# Designing a nanobody against a Streptomyces hotdog-domain protein: a residue-by-residue walk through the interface

The target is an A-factor biosynthesis hotdog domain-containing protein from an unclassified Streptomyces, and the sequence used may be just one domain of it. A-factor is a small hormone-like signal that helps switch on antibiotic production in some Streptomyces. The binder is a nanobody, a single antibody domain that mostly recognizes its target through three loops, CDR1 to CDR3. All the structures here are computed models, and a prediction model, not a lab experiment, judged whether each change helped or hurt.

Target sequence: MDPADLRHPFLFDHETDHVPGMALLEAARQAVALRSAGRLVRPLGGRMTASHFTEHAPPAVVESAAYGRTAVFRFRQGGVVTAGGVLRYQ

Starting nanobody: QVQLVESGGGLVQAGGSLRLSCAASGSIRSIYLAGWYRQAPGKQRELVATISDDGSTDYADSVKGRFTISRDNAKNTVYLQMNSLKPEDTAVYYCRHFADTRYGYGDYWGQGTQVTVSS

Residues are numbered straight along each chain, not by an antibody scheme. The site on the target is mostly strands: Arg47 to Thr49, Ala65 to Tyr67, Thr70 to Arg74 and Val81 to Val86, plus a short loop at Gly68 and Arg69. It offers a nonpolar patch around Tyr67 and Val72, small residues at Ala83, Gly84 and Gly85, and several arginines. In the starting model, binder residues Leu33, Arg96, His97, Phe98 and Asp107 met target Tyr67, while binder Tyr32 and Tyr105 reached target Thr49. Binder Asp53, Asp54 and Asp58 paired with target Arg47, Arg88 and Arg69. Each round below started from the running best.

## Asp107 and the first loop

Should p.Asp107Gln be made, the model predicted, recognition of the target would deteriorate. Asp107 sits in CDR3, where it hydrogen-bonded to target Tyr67. With Gln107 the model found no dependable placement for the binder, so there were no new contacts to compare. Gln can still hydrogen-bond, but it is longer and uncharged, which may be what hurt. The starting design remained the running best.

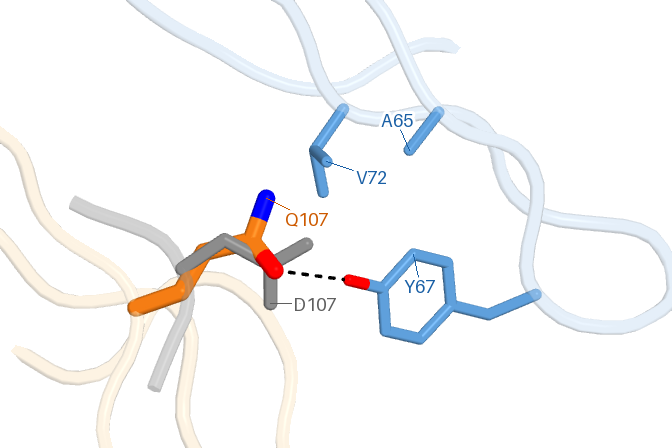
Close-up of p.Asp107Gln, with the old side chain in gray, the new one in orange, and target residues Ala65, Tyr67 and Val72 in blue. Each close-up shows one of several predicted models, with close polar atoms joined by dashes; some don't hold up in repeat predictions, and the text doesn't count them.

So here's the deal with the p.Leu33Tyr variant: it was predicted to bind the target worse. Leu33, in CDR1, had its side chain against target Tyr67, Thr70 and Val72. Tyr33 left the model without a trustworthy pose. A likely reason is that Tyr brought extra bulk and a polar hydroxyl to a contact that a mid-sized, nonpolar side chain had been making. Leu33 stayed.

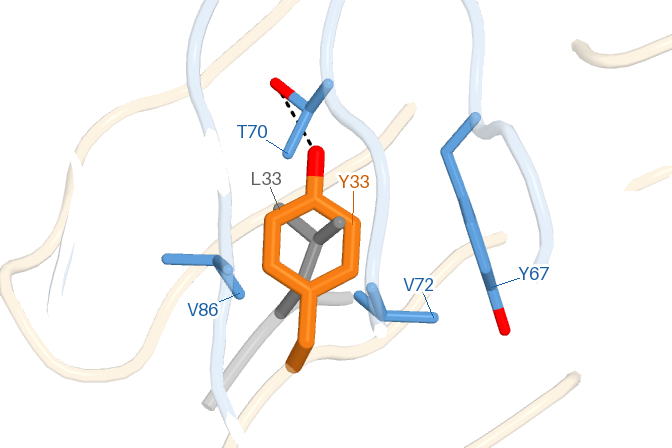
Close-up of p.Leu33Tyr with target residues Tyr67, Thr70, Val72 and Val86.

What happened to predicted binding with p.Tyr32Trp is that it stayed put. Tyr32, also in CDR1, lay against target Arg47 and Gly85 and hydrogen-bonded to target Thr49. Trp32 kept the first two contacts and swapped the hydrogen bond for packing against Thr49. Meanwhile, binder Tyr105 lost both its hydrogen bond to the Thr49 backbone and its packing there. Those gains and losses may have roughly cancelled. The substitution was not carried forward.

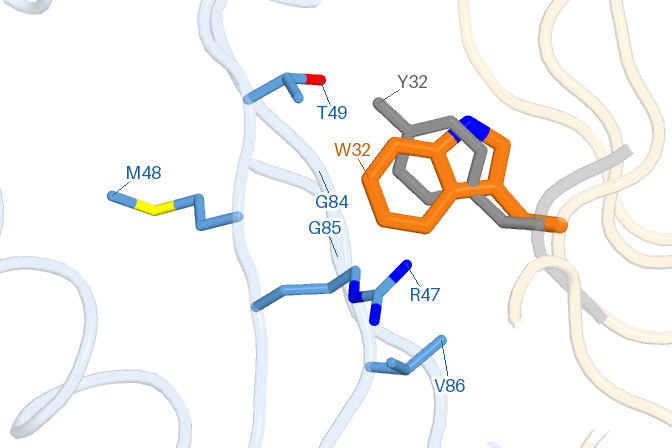
Close-up of p.Tyr32Trp with target residues Arg47, Met48, Thr49, Gly84, Gly85 and Val86.

Taken alone, the p.Gly35Glu variant may well bind the target less tightly than the running best, according to the model. Gly35 lies at the end of CDR1 and only grazed target Tyr67. With Glu35 the complex no longer resolved into a reliable pose. Glycine has no side chain, so the likeliest problem is a long, charged group arriving where there had been none. Gly35 was kept.

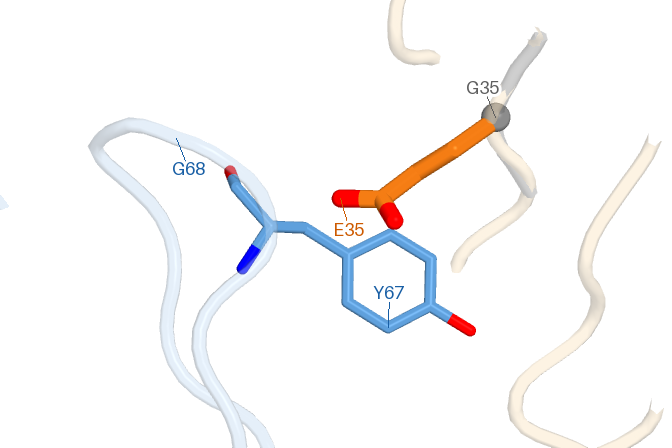
Close-up of p.Gly35Glu, the variant laid onto the earlier design's pose, with target residues Tyr67 and Gly68.

Consider p.Leu33Ser. Relative to the running best, the predicted affinity of this binder for the target was lowered. This was the same CDR1 position that had met target Tyr67, Thr70 and Val72, now with a small, polar side chain. Again the model could not settle on a pose. Ser offers little nonpolar surface to replace what Leu supplied, which plausibly explains the drop. The running best did not change.

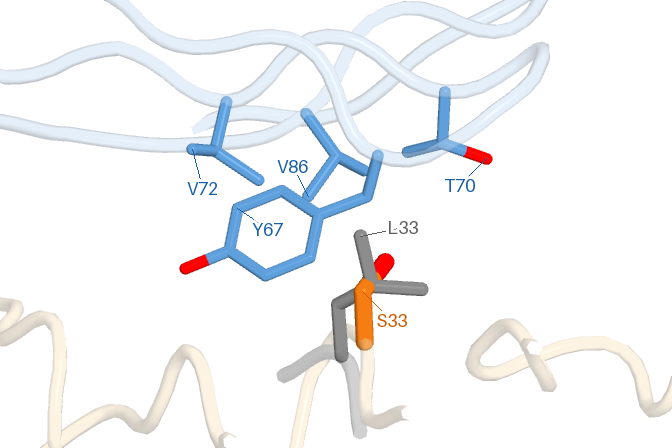
Close-up of p.Leu33Ser with target residues Tyr67, Thr70, Val72 and Val86.

## The third loop over Tyr67

Should p.Asp107Tyr be made, recognition of the target was expected to deteriorate. Here the Asp107 side chain, hydrogen-bonded to target Tyr67, gave way to a large aromatic one, and no convincing pose came back. Like Gln, Tyr is bigger than Asp and lacks its charge, so either feature could be to blame. Asp107 stayed in place.

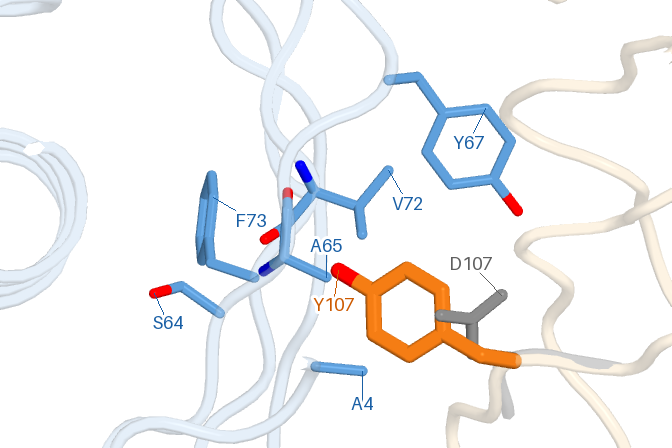
Close-up of p.Asp107Tyr, the variant laid onto the earlier design's pose, with target residues Ala4, Ser64, Ala65, Tyr67, Val72 and Phe73.

So here's the deal with the p.His97Arg variant: the model had it binding the target worse. His97, in CDR3, touched target Tyr67 through a hydrogen bond from its own backbone. Arg has the same backbone, so that contact alone doesn't explain the result. Nor did the model give a usable pose for Arg97 that might show what went wrong. His97 was retained.

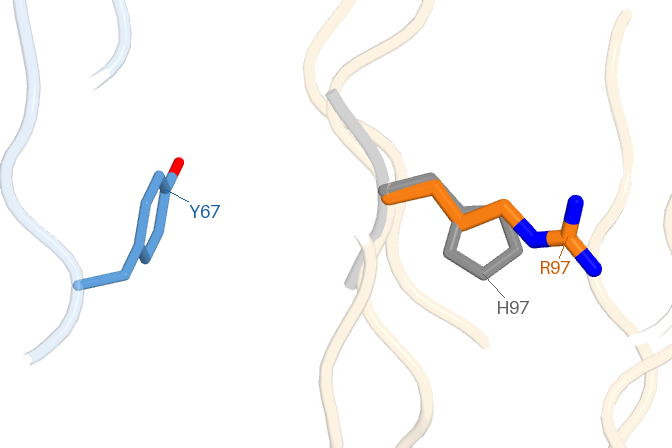
Close-up of p.His97Arg with target residue Tyr67.

What happened to predicted binding with p.Leu33Ser plus p.Asp54Tyr is that it went down. Leu33 made the nonpolar contact with target Tyr67, Thr70 and Val72, while Asp54, in CDR2, formed a salt bridge with target Arg88. Tyr54 could not have kept that charge pairing, and the pair gave no dependable pose. Since p.Leu33Ser had already scored worse alone, the round can't say how much p.Asp54Tyr added. Neither substitution was kept.

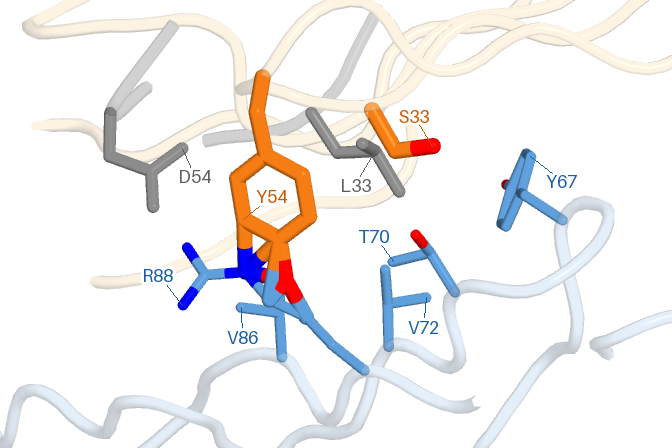
Close-up of p.Leu33Ser with p.Asp54Tyr, showing target residues Tyr67, Thr70, Val72, Val86 and Arg88.

Taken alone, the p.Phe98Met variant may well bind the target less tightly than the running best, the model suggested. Phe98, in CDR3, rested its ring against target Tyr67, Val72 and Gly85, and its backbone hydrogen-bonded to Tyr67. Met is nonpolar too, yet the pose was lost. What Met lacks is the flat aromatic ring, and that may be what counted. Phe98 stayed.

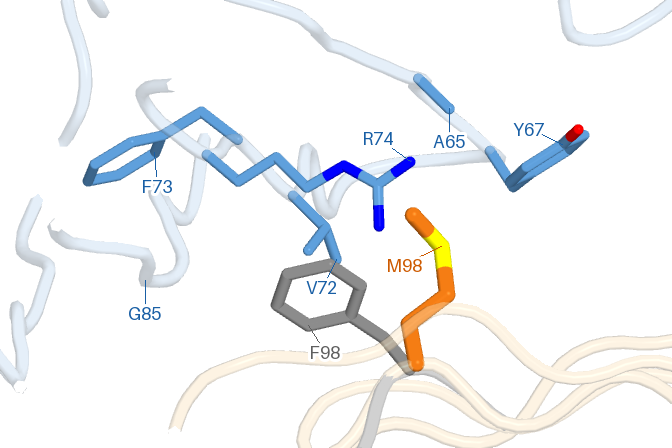
Close-up of p.Phe98Met with target residues Ala65, Tyr67, Val72, Phe73, Arg74 and Gly85.

Consider p.Tyr32Phe together with p.Phe98Met. Relative to the running best, the predicted affinity of this binder for the target was lowered. Phe32 would keep an aromatic ring near target Arg47 and Gly85 but lose the hydroxyl that bonded to Thr49. Position 98 again gave up its ring next to Tyr67. No reliable pose emerged, and because p.Phe98Met had already done worse alone, the effect of p.Tyr32Phe remains unknown. Both were dropped.

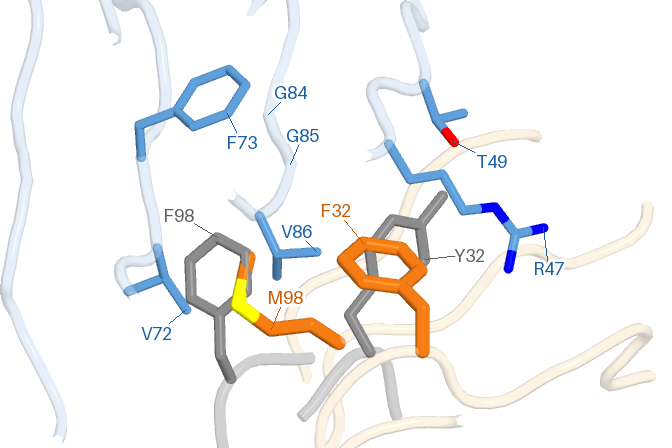
Close-up of p.Tyr32Phe with p.Phe98Met, showing target residues Arg47, Thr49, Val72, Phe73, Gly84, Gly85 and Val86.

Should p.Phe98Leu be made, the model expected recognition of the target to deteriorate. The contact at stake was the same one, with target Tyr67, Val72 and Gly85, and once more the pose fell apart. Leu is nonpolar but not aromatic, so this fits the idea that the ring matters here. The running best still carried Phe98.

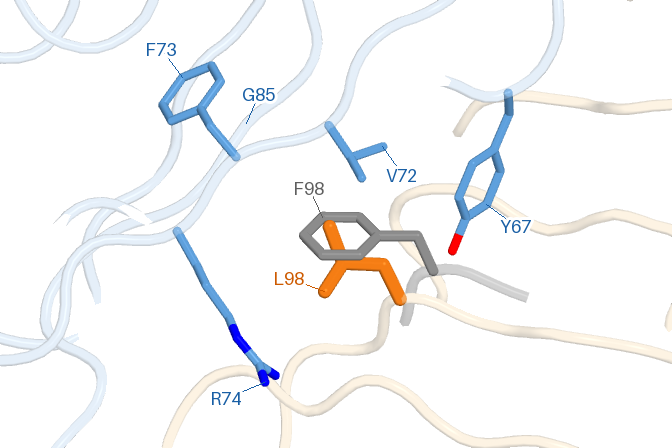
Close-up of p.Phe98Leu with target residues Tyr67, Val72, Phe73, Arg74 and Gly85.

## Gly35, Tyr103 and position 105

So here's the deal with the variant combining p.Gly35Arg and p.Tyr103Gln: it was predicted to bind the target worse. Gly35 had only a glancing contact with target Tyr67, and Tyr103, in CDR3, an equally light one with target Val81. The model gave no trustworthy pose. A bulky, charged Arg at position 35 is a plausible culprit, but the two changes were never separated. Neither went forward.

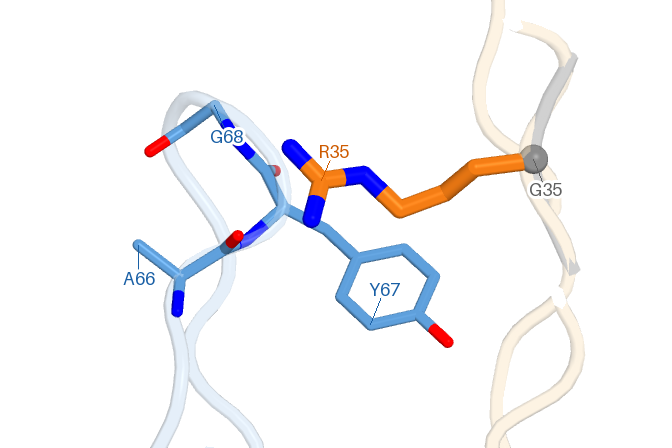
Close-up of p.Gly35Arg, the variant laid onto the earlier design's pose, with target residues Ala66, Tyr67 and Gly68.

What happened to predicted binding with p.Tyr105Phe is that it went up, and by a large margin. Tyr105, in CDR3, had hydrogen-bonded through its side chain to the backbone of target Thr49 while lying against Thr49, Val81, Ala83 and Gly84. Phe105 gave up that hydrogen bond and the Val81 contact, but held on to Thr49, Ala83 and Gly84 and added packing against Arg74. Its backbone bond to Arg74 survived, and binder Tyr32 gained a hydrogen bond to Arg47. Perhaps a purely nonpolar ring simply suits this mostly nonpolar contact better. Phe105 entered the running best.

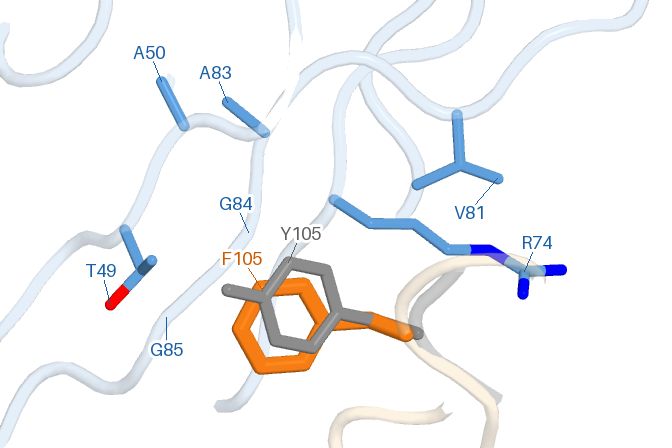
Close-up of p.Tyr105Phe with target residues Thr49, Ala50, Arg74, Val81, Ala83, Gly84 and Gly85.

## The arginines and the neighboring strands

Taken as a pair, p.Leu33Val and p.Asp58Glu may well bind the target more tightly than the running best, the model predicted. Val33 still met target Tyr67 and Thr70 but let go of Val72. At position 58, in CDR2, Asp had a salt bridge with target Arg69. Glu58 kept it, added a hydrogen bond to the Arg69 backbone and lay against Gly68 and Arg69. Nearby, binder Ser52 bonded to Thr70, Asp53 gained a salt bridge with Arg88, and Asp54 packed there too. The longer acid probably reached more of the loop, though the round doesn't separate the two substitutions. Both were carried forward.

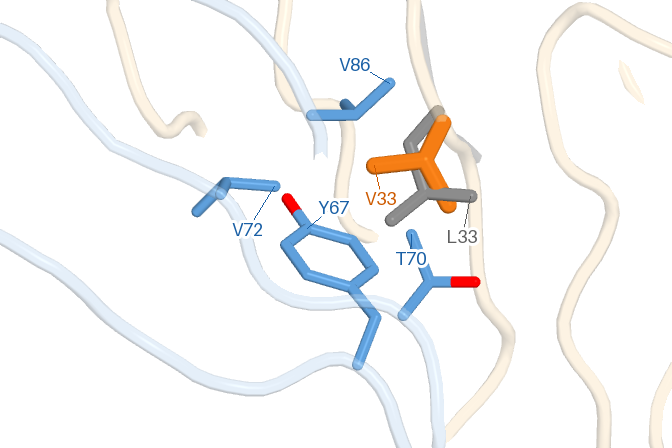
Close-up of p.Leu33Val with target residues Tyr67, Thr70, Val72 and Val86.

Consider p.Asp53Glu with p.Phe105Ile. Relative to the running best, the predicted affinity of this binder for the target was lowered. Asp53, in CDR2, had been bridging target Arg47 and Arg88, and Glu53 kept only Arg47. Ile105 held its backbone bond to Arg74 and its contact with Gly84, but lost Thr49, Ala83 and the packing on Arg74. Ser52 and Asp54 also lost their contacts with Thr70 and Arg88. Ile has no aromatic ring to spread over that surface, which may be part of the story, but the shares are unknown. Asp53 and Phe105 stayed.

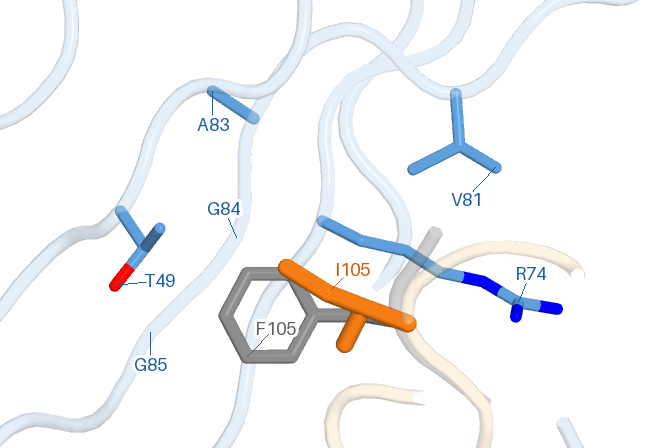
Close-up of p.Phe105Ile with target residues Thr49, Arg74, Val81, Ala83, Gly84 and Gly85.

Should p.Ser30Gly and p.Gly106Trp be made together, recognition of the target was predicted to deteriorate. Ser30, in CDR1, had brushed target Arg47, and Gly30 made no lasting contact. Trp106, in CDR3, did find target Arg74, where Gly106 had only skimmed it, and Val33 regained Val72. But Phe105 lost its packing on Arg74, and Ser52 its bond to Thr70. The large new ring may have displaced Phe105 from Arg74. Both substitutions were left out.

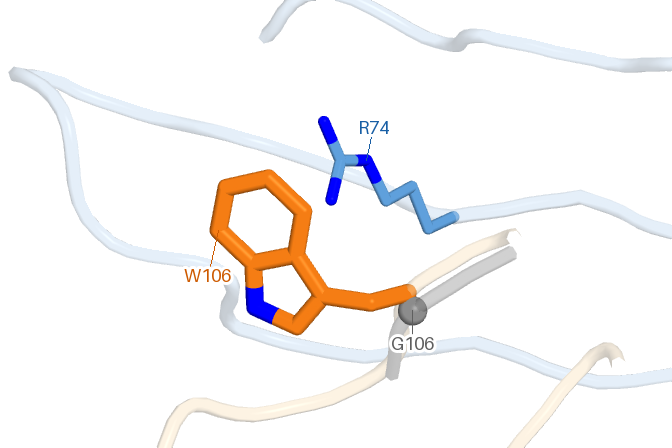
Close-up of p.Gly106Trp with target residue Arg74.

## Position 32 and Phe98 on the current background

So here's the deal with the variant combining p.Tyr32Trp and p.Ala99Val: it was predicted to bind the target better. Tyr32 had hydrogen bonds to target Arg47 and Thr49 and lay against Arg47, Gly85 and Val86. Trp32 traded the bonds for packing on all four. Residue 99, in CDR3, had no steady target contact before or after. Val33 picked up Val72 and Tyr37 bonded to the Ala66 backbone, while Ser52, Asp53 and Asp54 lost their contacts with Thr70 and Arg88. Trp's larger aromatic surface may have helped, but p.Tyr32Trp had made no difference alone on the starting design, so the credit stays open. Both joined the running best.

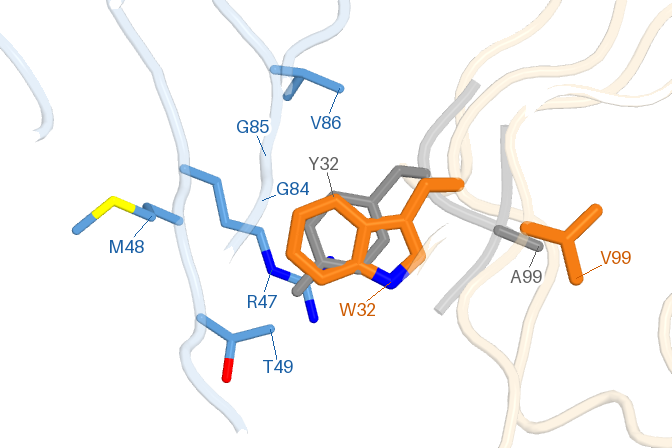
Close-up of p.Tyr32Trp with p.Ala99Val, showing target residues Arg47, Met48, Thr49, Gly84, Gly85 and Val86.

What happened to predicted binding with p.Phe98Asn is that it went down, and by a lot. This time there was a pose to inspect. Asn98 kept its backbone bond to target Tyr67 and still touched Tyr67 and Val72, but lost Gly85. Elsewhere, Tyr37 lost its bond to Ala66, Phe105 its contact with Thr49, and Asp107 its packing on Tyr67, while Trp32 gained Gly84. A small polar side chain is probably a poor stand-in for a ring in this nonpolar spot. Phe98 stayed.

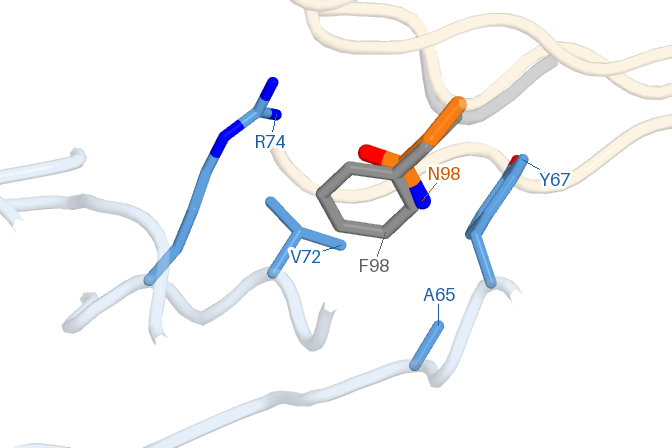
Close-up of p.Phe98Asn, the old binder laid onto the new pose, with target residues Ala65, Tyr67, Val72 and Arg74.

The overall best was therefore the design carrying p.Tyr32Trp, p.Leu33Val, p.Asp58Glu, p.Ala99Val and p.Tyr105Phe, predicted to bind far better than the start.

Final nanobody: QVQLVESGGGLVQAGGSLRLSCAASGSIRSIWVAGWYRQAPGKQRELVATISDDGSTEYADSVKGRFTISRDNAKNTVYLQMNSLKPEDTAVYYCRHFVDTRYGFGDYWGQGTQVTVSS

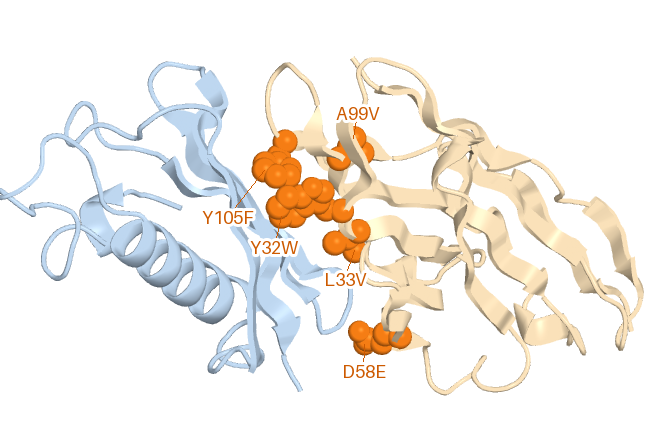
The whole final complex, with the target in pale blue, the binder in pale orange, and the side chains that differ from the start as orange spheres.

## What this target wants from a binder

The predictions favor building around target Tyr67. Binder position 98 should hold Phe there, since Met, Leu and Asn all fared worse. Position 33 wants a modest nonpolar side chain: Leu and Val both worked, though Val arrived alongside p.Asp58Glu, while Tyr and Ser did not. Position 107 favors Asp over Gln or Tyr, and His97 is best left alone, though only Arg was tried. Keep Gly35 free of large charged groups; Glu failed alone, and Arg failed in a pair.

Around target Thr49, Ala83 and Gly84, position 105 favors Phe. Removing the Tyr hydroxyl was the clearest single gain in the predictions, and Ile did worse, though only alongside p.Asp53Glu. Position 32 accepts a Tyr or Trp ring against Arg47 and Gly85, with any advantage for Trp depending on its background or on p.Ala99Val.

For the arginines, the predictions favor acids: Asp at 53 facing Arg47, and Glu at 58 facing Arg69, with some doubt because neither was tested alone. The things to avoid are polar replacements in the nonpolar patch, bulk or charge at Gly35, and trading away the ring at 98.